# Editing an antibody Fv against an Smr domain-containing protein

The starting design was an antibody Fv set against a mostly helical face of its target, an Smr domain-containing protein from Mycoplasmatota. All structures and outcomes here are computed predictions, and real binding may differ.

Target sequence: MRFKIDLHGYNVEQALSKLILGLFQAKEQDYDYLEIITGKGTGAMQVTVEQFLEDENLEYYIEREGCYIVNLSYYGDSDYID

Starting design: VH: DVQLQESGPSLVKPSQTLSLTCSVTGDSDRYAPSSWIRKFPGNRLEYMGYVLIGGLTTYNPSLKSRISITRDTSKNQYYLDLNSVTTEDTATYYCANGIPLYWGQGTLVTVSA VL: DIVLTQSPATLSVTPGNSVSLSCRASQSVSTQLHWYQQKSHESPRLLIKAASQLISGIPSRFSGSGSGTDFTLSINSVETEDFGMYFCQQTQDEPFTFGGGTKLEIK

Backbone model:
């Protein structure tokens, strides 16, 4: 089950807000995956998404250009120490 | 686990700025949004906006540039400023944590000459 | 903006009977639909998240169902403590919006 985040039409700051909020909601609702849509030819947005995912240490793959699939299966398990 | 308490004036004059504080106690997820919601007379609820970690904000377009939500993590507080109020801004104001929402106690603010 | 229409506006019920409250969205909200209860002089309380997920500590007589545009909150064997306002909220699209509420009252 995938929680979808569609970033079409947003600037970088708005996209970061939607990524943080989407990650929180997906965790809260026990989703296994995020699906992040940037669209084709959106290089700055693709960099933004990749940097966010790497900073969060999230495992992902690119299903197609502008579509990121993020594995959430282990994300909540590391929150106990914070 | 998270408790929220609104504070601020209960009476504000038209054209002034309505300023409220939400005091947060307990542990919150660092990515949980910090929200303001208001309930008008007649039971209509409006989601006003939220602030995230790093100060990232999203506001209801109906409030345009009148709204500002800010946070002070050293005090475990976040704030609502609503500029240029009118009597139509009379409502009970709630701060809330997360999505879906866990609500504070609420505070009635009356805008009257 | 996504409009949520709750019906009926007022629902009168004798304690012990079961009721269903409707929330309909003007466009699909998938399962991003949540239910709150607000009693007189109290803050709203979250009952159901994500259409059907019962919140810990909420009595099992409450349940939620639906996806897309049509959602139902069900209360099996209503108790006197259940009377009050019920609101749905969507979090699919910003701005997030609430329904107009259903008042549950004693018959």
């Amino acid at each position: 089950m995938r929680f979808k985040i569609d970033l079409h039409g947003y600037n970088v700051e708005q996209a970061l807000s939607k990524l943080i909020l989407g990650l929180f909601q997906a965790k809260e609702q026990d989703y296994d995956y995020l699906e992040i849509i940037t669209g084709k030819g959106t290089g700055a947005m693709q960099v933004t998404v990749e940097q966010f995912l790497e900073d969060e240490n999230l495992e992902y793959y690119i299903e197609r250009e502008g579509c990121y699939i993020v594995n959430l299966s282990y994300y909540g398990d590391s929150d106990y120490i914070d | 686990d998270v408790q929220l308490q609104e504070s601020g004036p209960s009476l504000v004059k038209p054209s002034q700025t309505l300023s409220l504080t939400c005091s947060v106690t307990g542990d919150s997820d660092r990515y949980a949004p910090s929200s303001w919601i208001r309930k008008f007379p007649g039971n209509r609820l409006e989601y006003m906006g939220y602030v995230l970690i790093g100060g990232l904000t999203t506001y209801n377009p109906s409030l345009k540039s009148r709204i500002s939500i800010t946070r002070d993590t050293s005090k475990n507080q976040y704030y609502l400023d609503l500029n240029s109020v009118t009597t139509e801004d009379t409502a009970t104001y709630y701060c809330a944590n997360g999505i879906p929402l866990y609500w504070g106690q609420g505070t009635l603010v009356t805008v009257s000459a | 903006d996504i409009v949520l229409t709750q019906s009926p506006a007022t629902l009168s019920v004798t304690p012990g009977n079961s009721v269903s409250l409707s929330c309909r969205a003007s466009q699909s909200v998938s399962t991003q639909l949540h239910w709150y209860q607000q009693k007189s002089h109290e803050s709203p309380r979250l009952l159901i998240k994500a259409a059907s997920q019962l919140i810990s500590g909420i009595p099992s007589r409450f349940s939620g169902s639906g996806s897309g545009t049509d959602f139902t909150l069900s209360i099996n064997s209503v108790e006197t403590e259940d009377f009050g306002m019920y609101f749905c909220q969507q979090t699919q699209d910003e701005p997030f919006t609430f329904g107009g509420g259903t008042k549950l009252e004693i018959k």

Numbering is sequential along each chain, and binder residues are marked heavy or light.

The heavy chain covered a hydrophobic stretch of helix. In CDR-H1, heavy D29, Y31, A32 and P33 gathered around target F24, with heavy Y31 also reaching target I20 and L23 and hydrogen-bonding to target E56. CDR-H2 lay along target E13 to L21, and heavy I99 in CDR-H3 touched target L21 and Q25. The light chain made mainly polar contacts with target Q25, E28 and Q29.

## 1. Light E94->L

Light E94->L, in CDR-L3, was strongly disfavored by the calculation. The glutamate had only grazed target K18 and L21, whereas leucine settled against target S17 and L21. However, the pose shifted, and heavy Y31 left target I20, L23 and F24 while gaining target Y75. That loss probably outweighed the new contacts, including those made by heavy Y50 and L56.

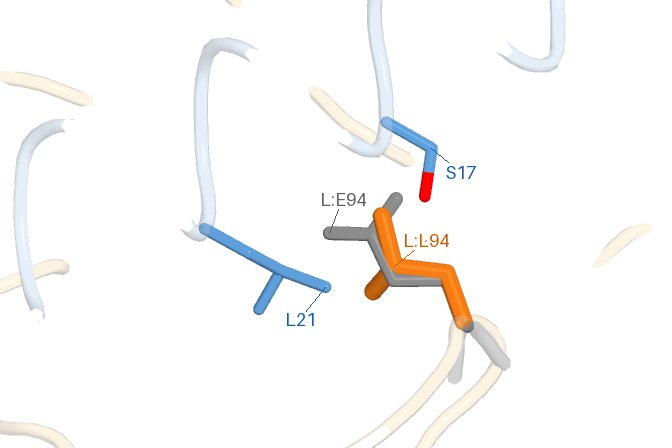
Light E94->L near target S17 and L21, with the old binder laid onto the new pose, the old side chain gray, the new one orange and target residues blue. In every panel, a dashed line is a polar contact in that particular model; only those that persist from model to model count as bonds in the text.

## 2. Light S30->D

Light S30->D left predicted binding essentially unchanged. Neither residue at this CDR-L1 position steadily touched the target, so the added charge had no partner there. A salt bridge between heavy D29 and target K27 disappeared at no apparent cost.

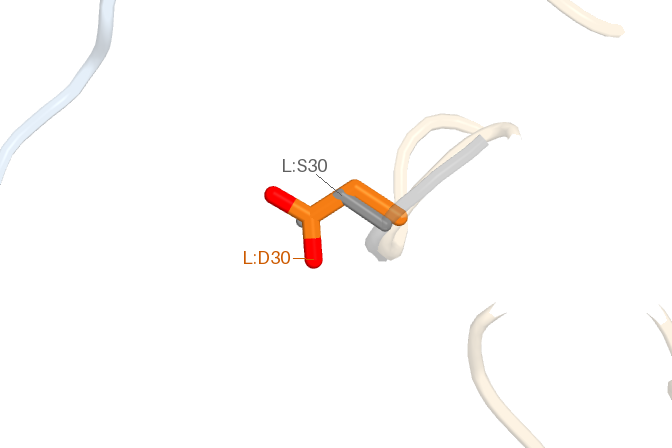
Light S30->D, with no target residue close enough to be drawn.

## 3. Light Q32->M

The CDR-L1 variant light Q32->M underperformed the starting design in silico. Methionine lay against target F3, Q25 and Q29 but gave up the glutamine's hydrogen bond to target Q29. Light K49 also lost its salt bridge to target E28, and light Q53 its hydrogen bond to the target Q29 backbone. Nonpolar contact seemed a poor substitute for this polar network.

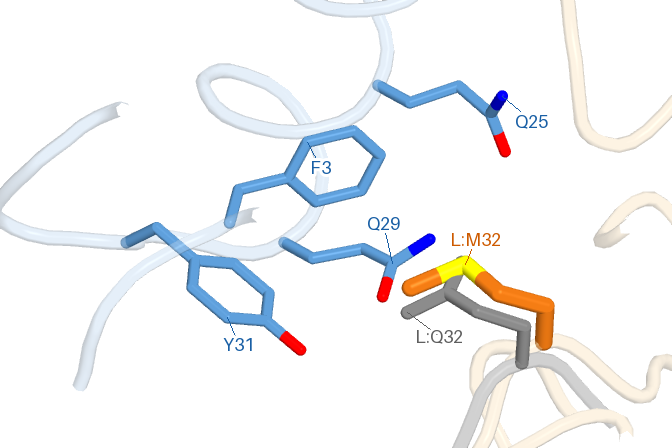
Light Q32->M with target F3, Q25, Q29 and Y31.

## 4. Light T91->S

The calculation showed no clear preference for light T91->S in CDR-L3. Serine, which is threonine without the methyl group, preserved the hydrogen bond to target Q25. Heavy I99 lost contact with target L21, apparently harmlessly.

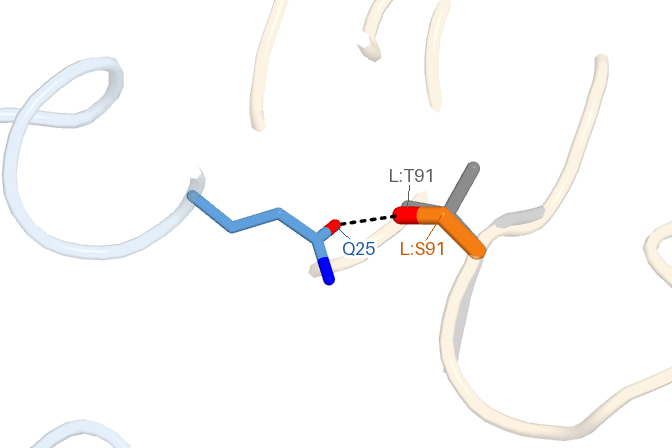
Light T91->S beside target Q25.

## 5. Heavy P33->I

With heavy P33->I, predicted binding was sharply reduced. Isoleucine touched target L21 and F24 just as proline had, but its CDR-H1 neighbors suffered: heavy D29 lost target F24 and K27, and heavy Y31 lost target I20. Proline's ring restricts the backbone and may have held the loop in a shape suited to the helix. The starting design remained the running best.

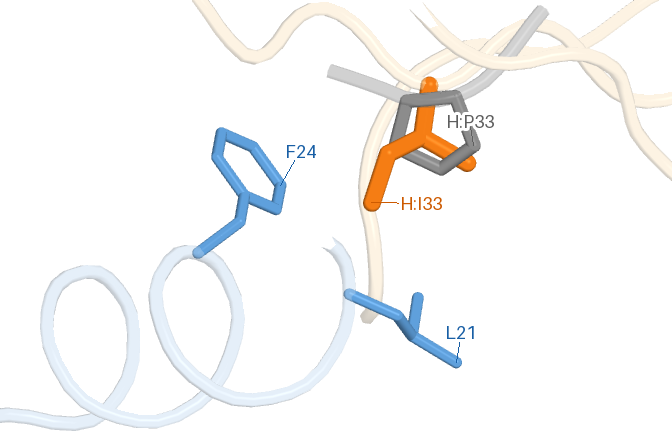
Heavy P33->I with target L21 and F24.

## 6. Heavy G54->Y

Heavy G54->Y, in CDR-H2, outperformed the starting design in silico and became the running best. Glycine had made no lasting contact, while tyrosine reached target I20 and left the other contacts intact. The ring plausibly helped by covering more of the helix's hydrophobic surface.

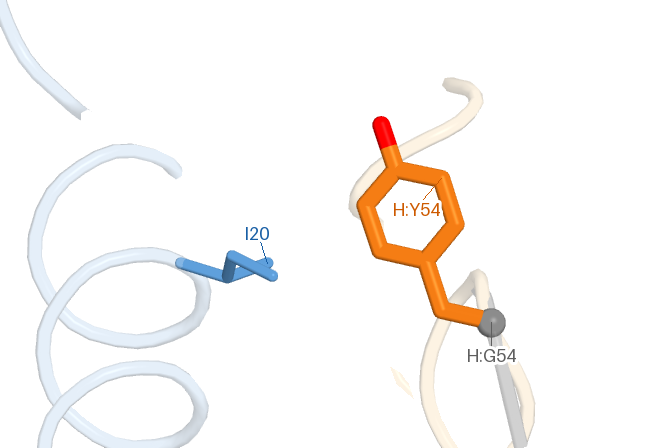
Heavy G54->Y beside target I20.

## 7. Heavy L56->K

Heavy L56->K, also in CDR-H2, reduced predicted binding relative to the new running best. Leucine had rested against target E13 and L16, and lysine exchanged that packing for a salt bridge with target E13. Heavy I99 also lost target L21. Charged groups shed favorable contacts with water when they pair, so the bridge may have been worth less than the packing it replaced.

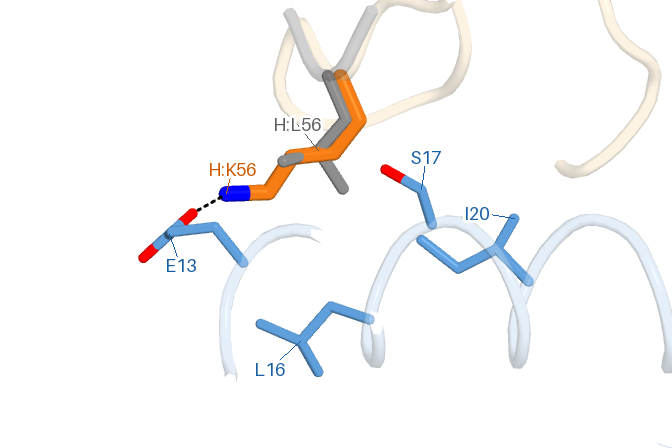
Heavy L56->K with target E13, L16, S17 and I20.

## 8. Heavy R30->K

Predicted binding stayed about level after heavy R30->K in CDR-H1. Arginine had only brushed target E56, and lysine found no steady partner. The edit conserved the charge and seemed to sacrifice little.

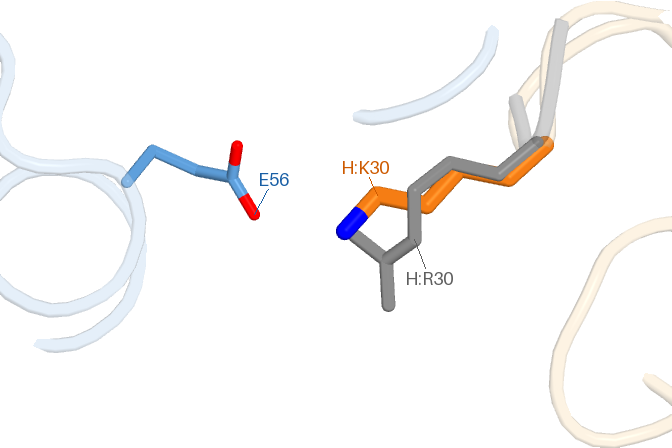
Heavy R30->K near target E56.

## 9. Heavy I99->L

The calculation favored heavy I99->L in CDR-H3, and it joined heavy G54->Y in the running best. Local contacts did not explain the gain, since isoleucine had packed against target L21 and Q25 while leucine merely skimmed target F24.

Elsewhere, heavy Y54 left target I20 to lie against target F52 and hydrogen-bond to target E56, and light K49 added packing against target E28. Moving the side chain's branch point may have let the interface settle so that the tyrosine could use both its ring and its hydroxyl.

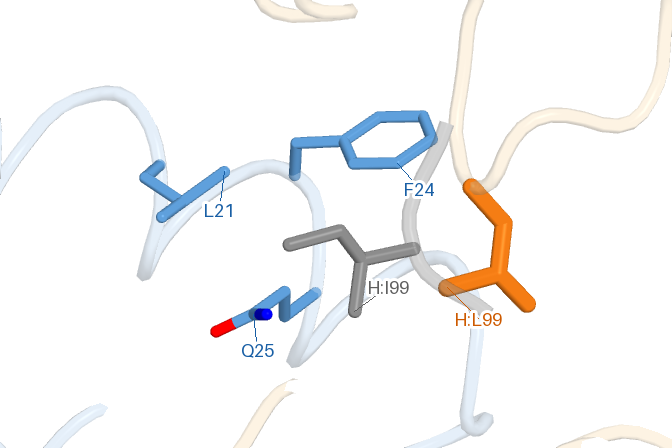
Heavy I99->L with target L21, F24 and Q25.

## 10. Heavy A32->F

Heavy A32->F, in CDR-H1, underperformed the running best in silico. Like alanine, phenylalanine contacted target F24. Heavy Y54 slipped from target F52 back to I20, light K49 lost its packing against target E28, and heavy R30 gained target I81. The bulky ring may have unsettled a fit that a methyl group already satisfied.

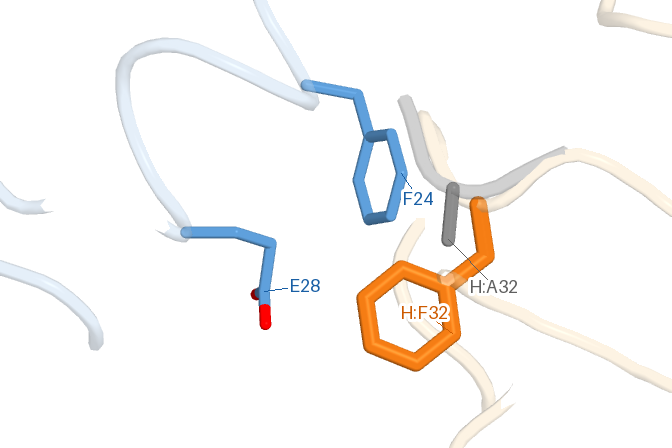
Heavy A32->F with target F24 and E28.

## 11. Light P95->S

Light P95->S made little difference to predicted binding. Neither residue at this CDR-L3 position held a contact with the target, which may explain why this proline was easier to replace than heavy P33. Light K49 again lost its packing against target E28, suggesting that this contact alone mattered little.

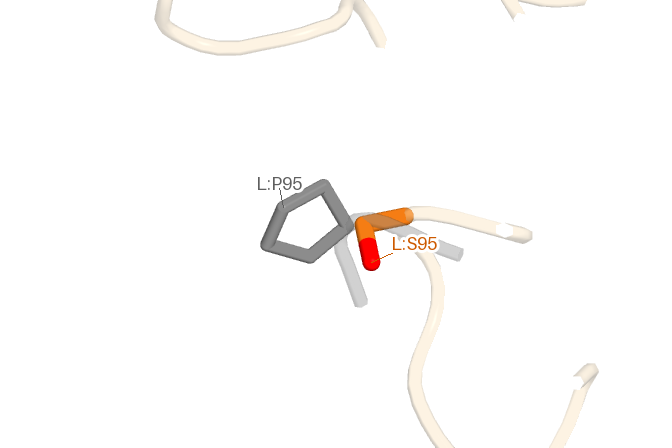
Light P95->S, with no target residue near enough to show.

## 12. Heavy D29->S

The CDR-H1 edit heavy D29->S was neither favored nor disfavored by the calculation. In the running best, aspartate touched target F24 and hydrogen-bonded to target Y75. Serine instead met target Y80, which heavy Y31 now reached too. The exchange appeared roughly even, and aspartate stayed.

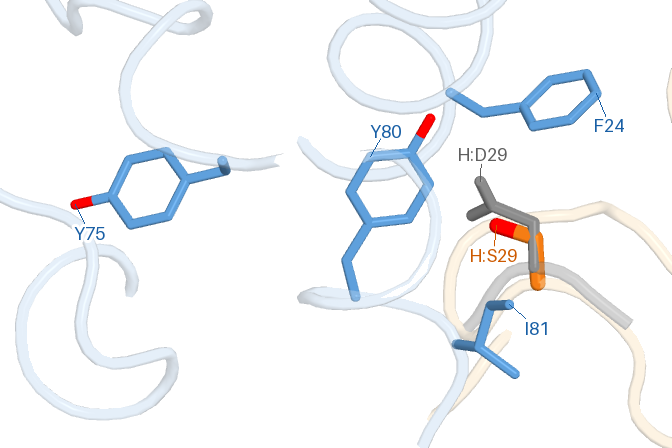
Heavy D29->S with target F24, Y75, Y80 and I81.

## 13. Light E94->L

Light E94->L, now made alongside heavy Y54 and L99, left predicted binding about the same. Glutamate's salt bridge with target K18 gave way to leucine packing against target L21. The pose shifted and heavy Y54 lost target F52, but this time heavy Y31 kept its contacts. That difference may explain why an edit so costly in the starting design was tolerated here. It was not carried forward.

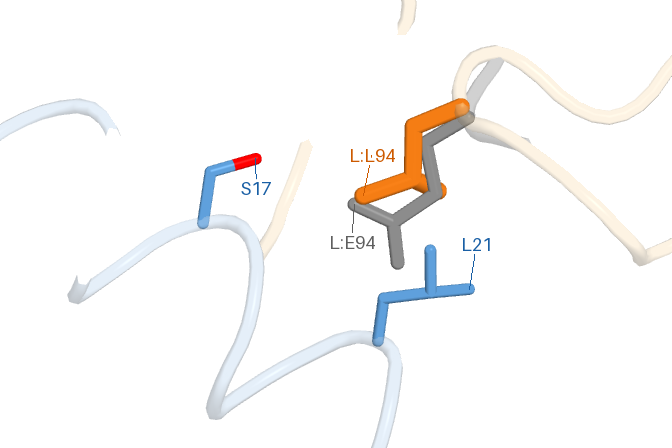
Light E94->L near target S17 and L21, with the old binder laid onto the new pose.

## 14. Light F96->I

In silico, the CDR-L3 variant light F96->I performed much like the running best. Phenylalanine had touched target L21, while the smaller isoleucine made no steady contact. Heavy P33 still covered that target leucine, perhaps making the ring dispensable.

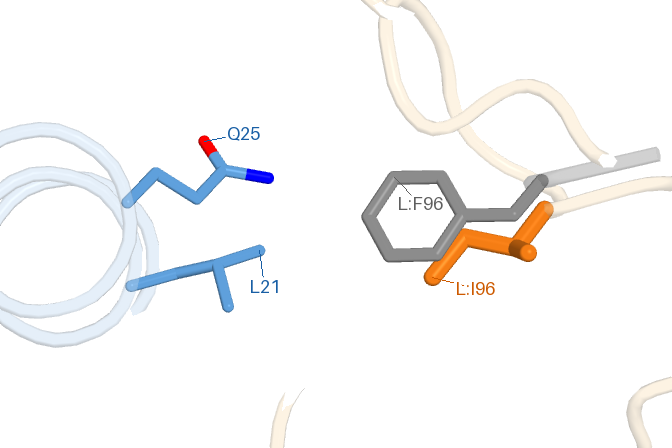
Light F96->I with target L21 and Q25.

## 15. Light T91->H

With light T91->H in CDR-L3, predicted binding was effectively unchanged. Histidine kept the backbone hydrogen bond to target Q25 and added a side-chain hydrogen bond and packing there. Heavy L99 also gained packing against target F24. However, light K49 lost its packing against target E28, and heavy D29 came close to that same acidic residue. Repulsion between the like charges may have offset the gains, and threonine stayed.

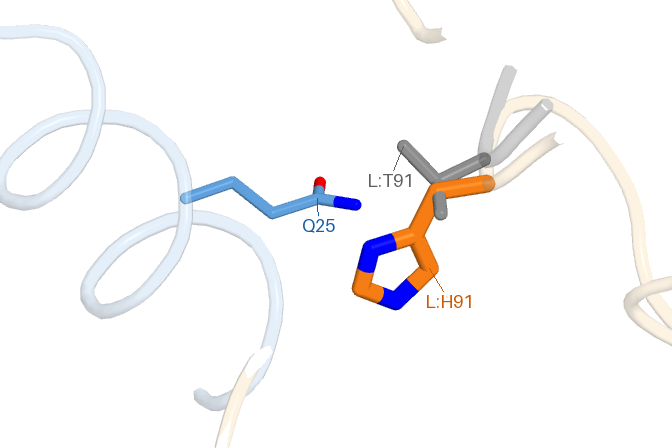
Light T91->H beside target Q25.

## The final design and what the target wants

The best design overall carried heavy G54->Y + heavy I99->L, and its predicted binding was greatly improved over the start, with a confidently modelled interface.

Final design: VH: DVQLQESGPSLVKPSQTLSLTCSVTGDSDRYAPSSWIRKFPGNRLEYMGYVLIYGLTTYNPSLKSRISITRDTSKNQYYLDLNSVTTEDTATYYCANGLPLYWGQGTLVTVSA VL: DIVLTQSPATLSVTPGNSVSLSCRASQSVSTQLHWYQQKSHESPRLLIKAASQLISGIPSRFSGSGSGTDFTLSINSVETEDFGMYFCQQTQDEPFTFGGGTKLEIK

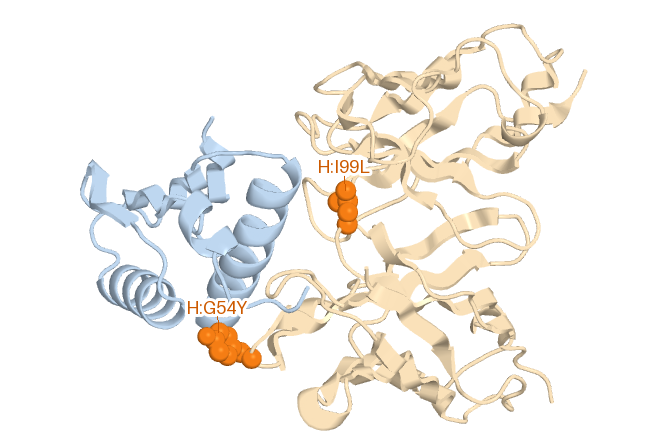
The whole final complex, with the target pale blue, the binder pale orange and the changed side chains, heavy Y54 and L99, as orange spheres.

The predictions favor a binder that covers target I20, L21, L23 and F24 with a closely fitted CDR-H1: an aromatic residue at heavy 31, a small one at heavy 32 and proline at heavy 33. They favor tyrosine over glycine at heavy 54, where it can reach target F52 and E56, and nonpolar leucine over lysine at heavy 56. Leucine is preferred to isoleucine at heavy 99, apparently for its indirect effects. Around target E28 and Q29, they favor the polar network of light Q32, K49 and Q53.

Heavy 29 and 30 and light 30, 91, 95 and 96 tolerated the substitutions tried, without predicted benefit, while the effect of leucine at light 94 depended on the surrounding design. The predictions argue against adding bulk at heavy 32, trading the light chain's polar network for nonpolar contact, and any edit that pulls heavy Y31 off the hydrophobic face of the helix.